# Substitutions in a minibinder against an AB5 toxin binding subunit

The target is the binding subunit of a subtilase family AB5 toxin from *Escherichia*.

Target sequence: MKVWSALFLFMLVFTSPAKAEWTGDKTEGMYSEVMINKIHTGQFNSSPYFCLEAEQSEDKTIKACLLRNDSKWHPSFDTLYLQTMYFYTTGERIRLYYEPNVWSNEDFKKSLTSNALVGYSTCKEEACFGPRREKDK

Starting minibinder sequence: DEVERFVRRMKRAIRRFAEENGLDRDLEIEASGVDEDGNFTITVTASSALAIVSLADYVEANDDDEDEPFAVAHIDLERKNGRPTLDITYERRR

Computed backbone of the complex, before any changes:
Amino acid sequence: MKVWSALFLFMLVFTSPAKAEWTGDKTEGMYSEVMINKIHTGQFNSSPYFCLEAEQSEDKTIKACLLRNDSKWHPSFDTLYLQTMYFYTTGERIRLYYEPNVWSNEDFKKSLTSNALVGYSTCKEEACFGPRREKDK
Amino acid sequence: DEVERFVRRMKRAIRRFAEENGLDRDLEIEASGVDEDGNFTITVTASSALAIVSLADYVEANDDDEDEPFAVAHIDLERKNGRPTLDITYERRR
Repeated sequence: MKVWSALFLFMLVFTSPAKAEWTGDKTEGMYSEVMINKIHTGQFNSSPYFCLEAEQSEDKTIKACLLRNDSKWHPSFDTLYLQTMYFYTTGERIRLYYEPNVWSNEDFKKSLTSNALVGYSTCKEEACFGPRREKDK
Repeated sequence: DEVERFVRRMKRAIRRFAEENGLDRDLEIEASGVDEDGNFTITVTASSALAIVSLADYVEANDDDEDEPFAVAHIDLERKNGRPTLDITYERRR
């Protein structure tokens, strides 16, 4: 356990320098200036998943999830989980990237969401480092 | 009973972890009753999100003891009335 956890963090550190590639997928969206208010972790078909809820304003929230074994974002699962916990800790407002209509299981999407978490940026609105999506909001 | 003993052990472990790591010492820790599926929840409320996140990581990292009668089913972090809150839901280990 402790050794496995340490190896996991070590692997994440070594993957951090990897060059991010812009995908530009028009089905992906983003929410700017959101704060992570809720994190849920669990198991789905014996595989880990997590979800977050983030708030842009009192009446504007976004939910997104990642499933370790059923996502094209699988290689980034552990990194995105760490970032989600980190941003929950700091409470800072961030940019969140998502893809809608990814999770198709009816019970899962009804109780949680069909949105997949794609990534984050610490971009402040005017001087953004990161891609823009057509479906911002 | 078995749940009550487990809850007492977990409450003590959580407080010890927080103390040893210099985290929020004013933790409010409550346990739910056992629901119809045999599940129960331990709820930790703290003054800092760092404490809640550190506790979540601790609980997840230590959820591999096959001799323990209960395992973590899911974990929920949120803010209730502006206060960081951690819900750990346990189920009977298979």

Every structure and binding outcome described here is predicted by computation rather than measured.

## 1. D76N

Binder Asp76, on strand 3, lies against target His40 and hydrogen-bonds to it. With asparagine here, predicted binding is essentially unchanged, and the starting design remains the parent. Asn76 keeps both interactions, which suggests that a neutral amide can stand in for the carboxylate.

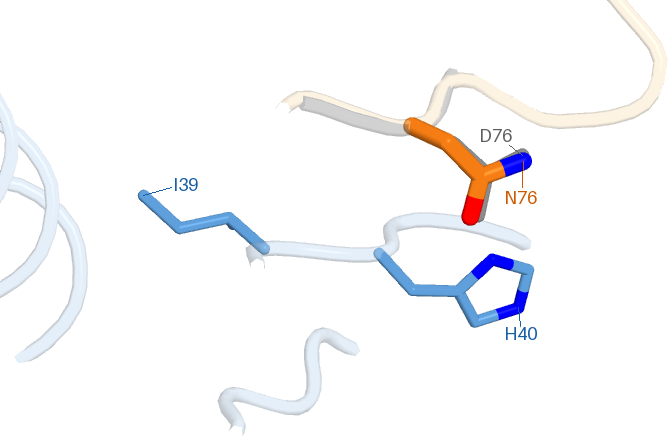
D76N beside target Ile39 and His40, with the old side chain in gray, the new one in orange and target residues in blue. Throughout, dashed lines are the polar contacts of just the one model drawn; the text counts only contacts that most of the models share.

## 2. D57F

Asp57, on binder helix 2, has no steady contact with the target. The design is predicted to bind more tightly and becomes the parent. Phe57 rests against target Tyr81, Leu82 and Met85, and probably helps by burying a hydrophobic helical surface that the short, charged aspartate leaves unused.

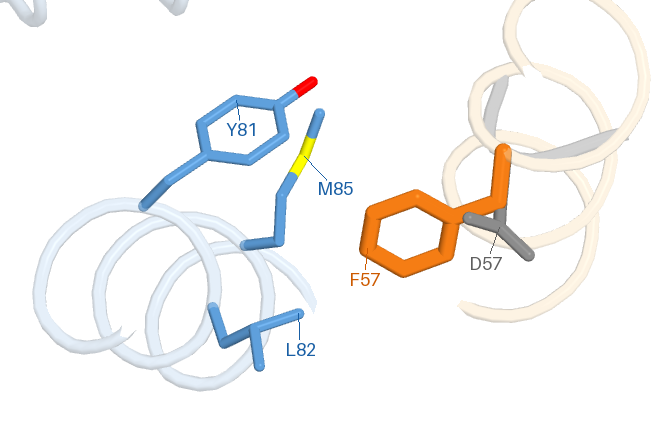
D57F with target Tyr81, Leu82 and Met85.

## 3. I75K+L77I

On binder strand 3, Ile75 pairs backbone to backbone with target Thr41. Binder Leu77 pairs likewise with target Ile39 and nestles against Ile39, Met85 and Tyr88. Predicted binding is improved, and both substitutions are carried forward.

The backbone pairing survives, while Lys75 adds a hydrogen bond to target Thr41 and, through its backbone, to His40. Ile77 still touches target Met85 and Tyr88 but gives up the packing against Ile39, and binder Arg79 loses its hydrogen bond to the Tyr88 backbone. The new polar contacts may outweigh these losses, though neither substitution can be credited alone.

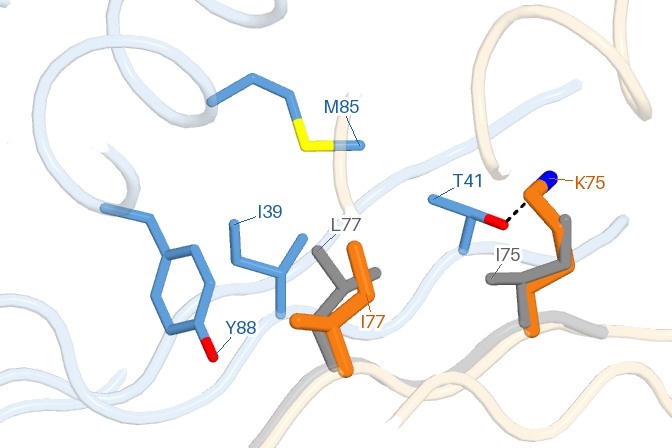
I75K+L77I with target Ile39, Thr41, Met85 and Tyr88.

## 4. A56F+H74N

Binder Ala56, on helix 2, only grazes target Met85, while binder His74, on strand 3, leans on target His40. Predicted binding is greatly reduced, so the parent stays.

Phe56 reaches target Thr41, Tyr81 and Met85, and Asn74 still touches His40. However, binder Val53 loses contact with Met85, and binder Lys75 trades its side-chain hydrogen bond to Thr41 for one from its backbone. The bulky ring may displace its neighbors, but a cost from H74N cannot be excluded.

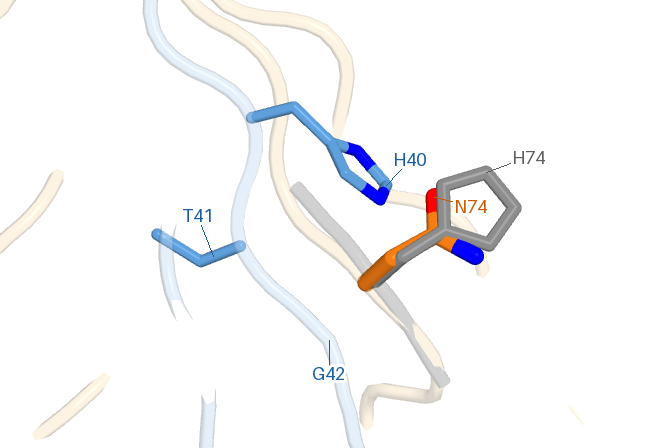
H74N with target His40, Thr41 and Gly42.

## 5. E60V+P84I

Glu60, on binder helix 2, sits against target Tyr81 and hydrogen-bonds to it. Pro84, on binder strand 4, just brushes target Tyr88. The pair is expected to hurt badly and is dropped. The binder cannot be placed on the target with confidence, so its new contacts are unknown. Valine's inability to make the Tyr81 hydrogen bond is a plausible cause, although replacing the proline may also matter.

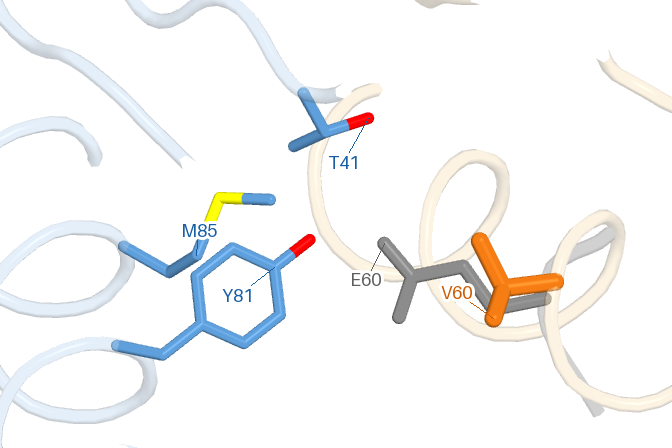
E60V laid onto the parent's pose, with target Thr41, Tyr81 and Met85.

## 6. E30S

Binder Glu30, on strand 1, makes no consistent contact with the target. Predicted binding stays about the same, and the parent is kept. Ser30 finds no steady partner either, as expected for a position outside the interface.

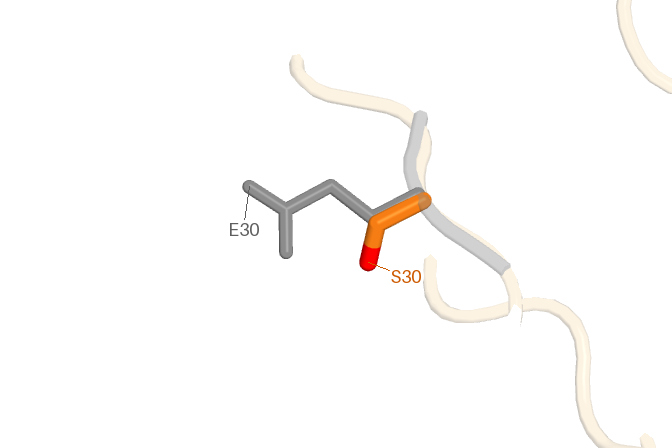
E30S, with no target residue close enough to be drawn.

## 7. L50V

Leu50, on binder helix 2, touches target Thr89. The substitution is predicted to make little difference and is not retained. Val50 still reaches Thr89, so leucine's extra length seems unnecessary.

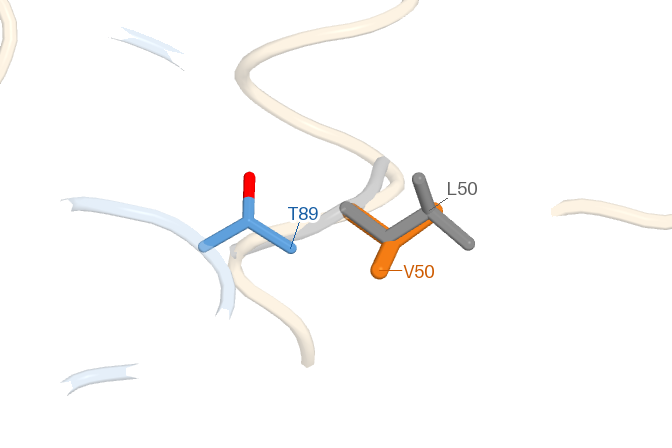
L50V beside target Thr89.

## 8. D76A

In the parent, binder Asp76 hydrogen-bonds to target His40. The alanine design is predicted to bind more weakly, and Asp76 stays. Ala76 only skims target Ile39 and His40. Since asparagine keeps the hydrogen bond and is tolerated, losing that bond is the likely cost.

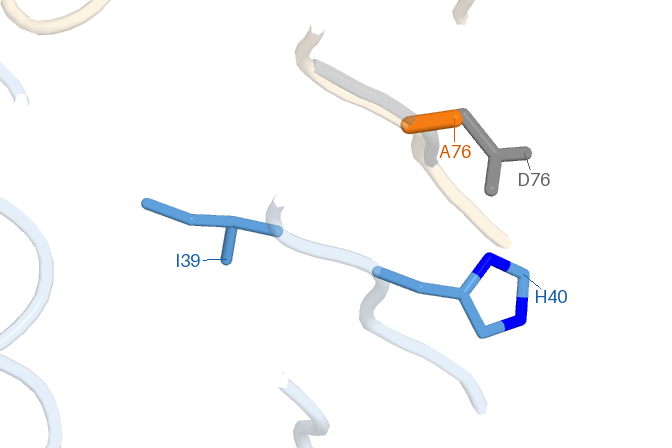
D76A with target Ile39 and His40.

## 9. E78K

Glu78, on binder strand 3, lies along target Lys38 in a salt bridge, and its backbone hydrogen-bonds to target Tyr88. Reversing the charge leaves predicted binding about level, and the parent stands. Lys78 loses Lys38 but keeps the backbone bond, while binder Ile77 gains packing against target Ile39. The salt bridge may be worth little, as is common where water competes for charged groups.

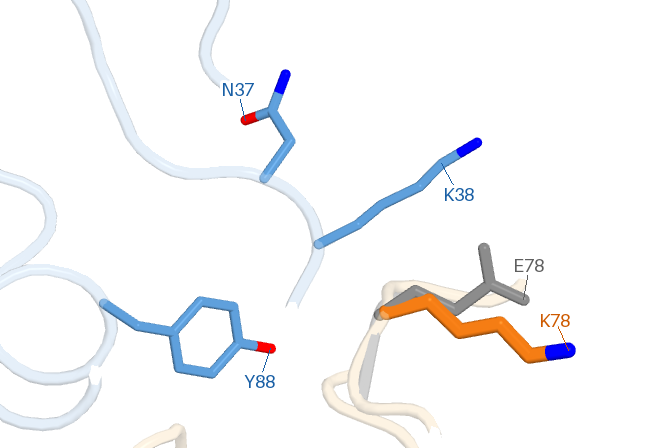
E78K with target Asn37, Lys38 and Tyr88.

## 10. V53Y

Binder Val53, on helix 2, fits against target Met85 and Tyr88. Predicted binding falls sharply, and the design is set aside. Tyr53 keeps the contact with Met85 but loses Tyr88, suggesting that the ring is too large for a space that suits valine.

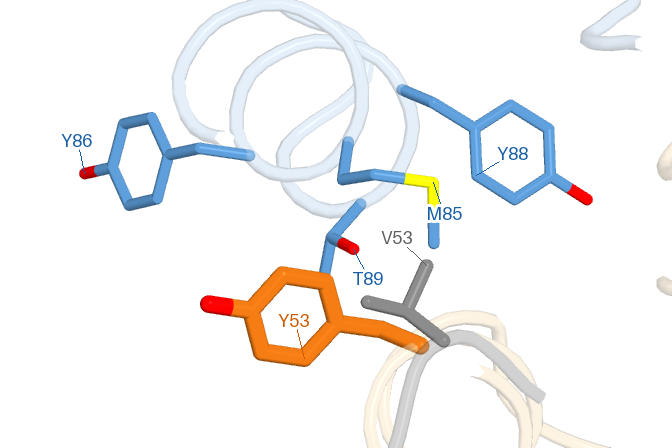
V53Y with target Met85, Tyr86, Tyr88 and Thr89.

## 11. E60W

Binder Glu60, which touches and hydrogen-bonds to target Tyr81, is now replaced on its own. This design is predicted to bind far more weakly, so glutamate stays. Trp60 makes no steady contact with the target. The result points to the Tyr81 interaction as important, in keeping with design 5, though tryptophan's bulk could add to the penalty.

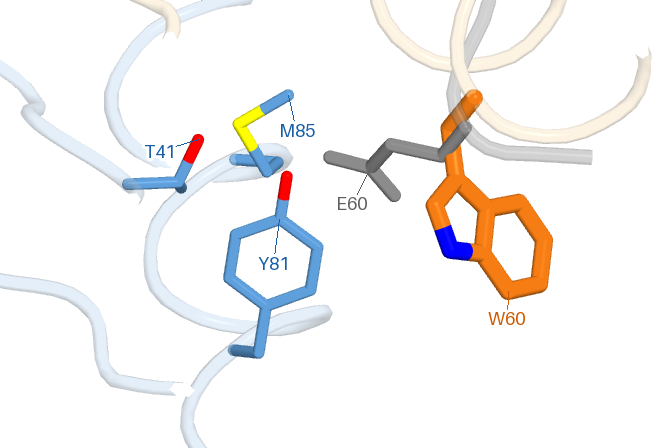
E60W with target Thr41, Tyr81 and Met85.

## 12. D76N

The substitution from design 1 recurs in a parent carrying D57F+I75K+L77I, where binder Asp76 still hydrogen-bonds to target His40. Predicted binding is again effectively unchanged, and the parent is kept. Asn76 preserves the His40 bond, which probably explains the tolerance. Binder Glu78 loses its backbone hydrogen bond to target Tyr88 at no evident cost.

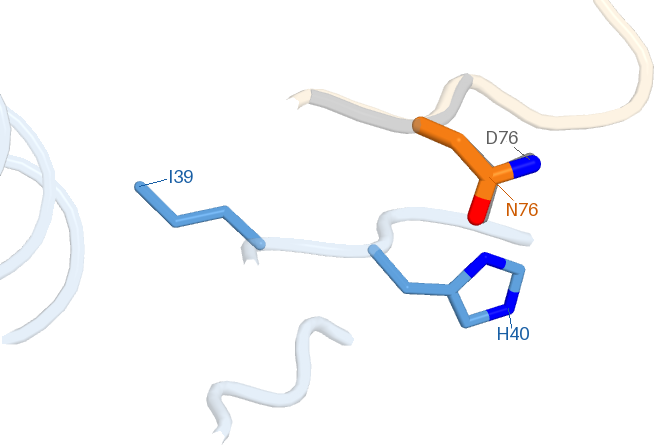
D76N with target Ile39 and His40.

## 13. L50T

Binder Leu50 rests on target Thr89. Threonine is expected neither to help nor to hurt appreciably, and leucine stays. Thr50 makes only glancing contact with Thr89, so this packing appears to contribute little.

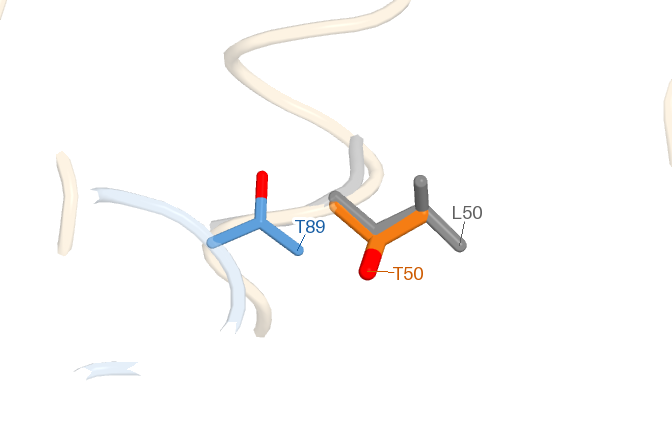
L50T next to target Thr89.

## 14. A49N+K75P

Ala49, on binder helix 2, sits against target Tyr88 and Thr89. Binder Lys75 hydrogen-bonds to target His40 and Thr41, including the backbone pairing with Thr41. Predicted binding is severely reduced, and neither substitution is kept.

The prediction gives no reliable bound arrangement. Proline lacks a backbone NH and could disrupt the strand pairing, while asparagine could crowd the space that alanine occupies. The two effects cannot be separated here.

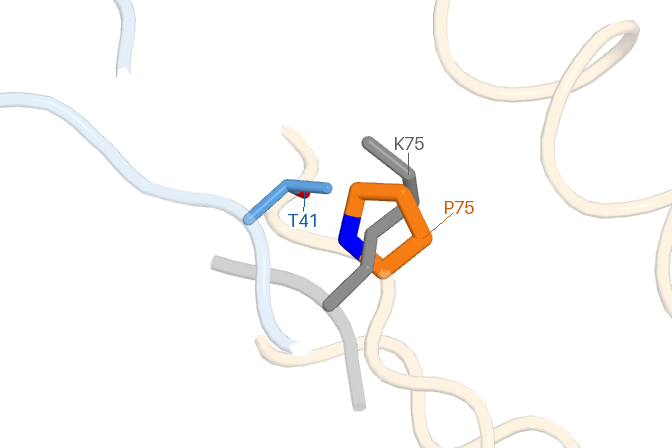
K75P laid onto the parent's pose, beside target Thr41.

## 15. E78W

Binder Glu78 has its salt bridge to target Lys38 and its backbone hydrogen bond to target Tyr88. The design is predicted to bind about as well as the parent, which remains in place. Trp78 retains only the backbone bond. As with lysine, this suggests that the side chain matters little here.

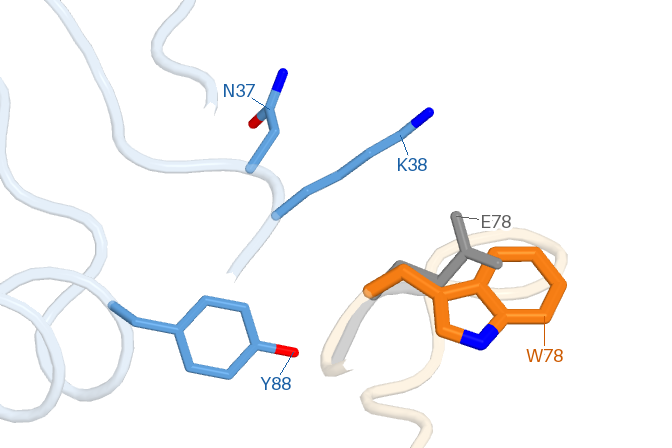
E78W with target Asn37, Lys38 and Tyr88.

## 16. P84H

Binder Pro84 has only marginal contact with target Tyr88. Predicted binding is improved, and the substitution is carried forward. His84 lies against Tyr88 and hydrogen-bonds to it. Binder Arg79 also gains contact with target Met35, a hydrogen bond to the backbone of Ile36 and backbone pairing with Asn37. The benefit probably combines a polar ring suited to the tyrosine with a longer stretch of paired strand.

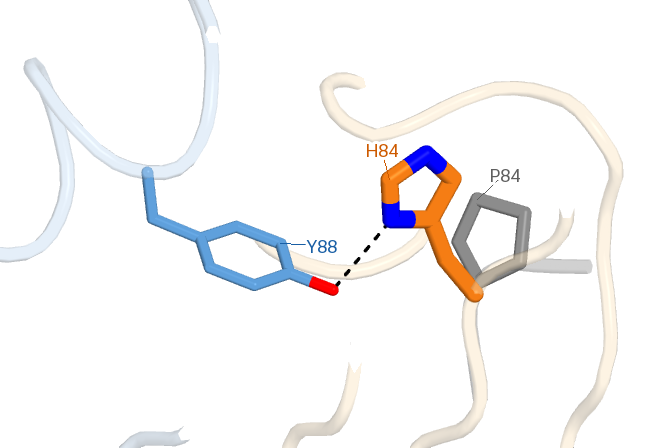
P84H beside target Tyr88.

## The final design

The best design carries D57F+I75K+L77I+P84H. It is predicted to bind far more tightly than the start, and its interface is modelled with confidence.

Final sequence: DEVERFVRRMKRAIRRFAEENGLDRDLEIEASGVDEDGNFTITVTASSALAIVSLAFYVEANDDDEDEPFAVAHKDIERKNGRHTLDITYERRR

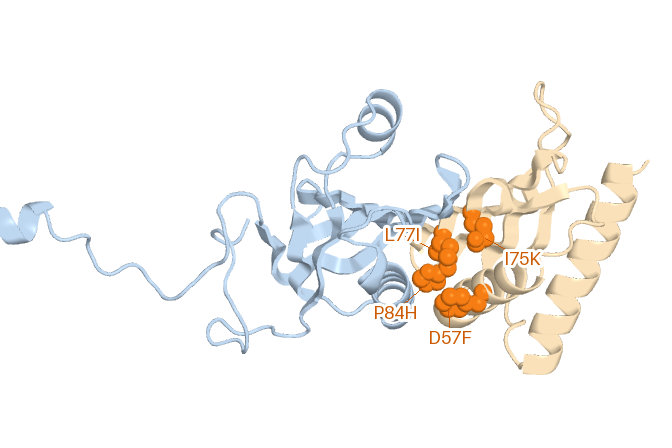
The final complex, with the target in pale blue, the binder in pale orange and side chains that differ from the start as orange spheres.

## What this target wants from a binder

The predictions favor a binder that pairs a strand with target Asn37, Ile39 and Thr41 and lays a helix over the target surface from Tyr81 to Thr89.

On the binder helix, they favor compact valine at 53 against target Met85 and Tyr88, an aromatic ring at 57 over Tyr81, Leu82 and Met85, and glutamate at 60 to hydrogen-bond with Tyr81. Alanine fits at 49, though it is never varied alone.

On the binder strands, they favor aspartate or asparagine at 76 to hydrogen-bond with target His40, and histidine at 84 against target Tyr88. Binder Lys75 and Ile77 are supported as a pair, and binder Arg79 extends the pairing. Binder positions 30, 50 and 78 tolerate every substitution tried.

The predictions disfavor large aromatics at binder positions 53 and 60, and removal of the polar group at 76. A56F+H74N, E60V+P84I and A49N+K75P are also expected to hurt greatly, although the blame within each pair remains uncertain.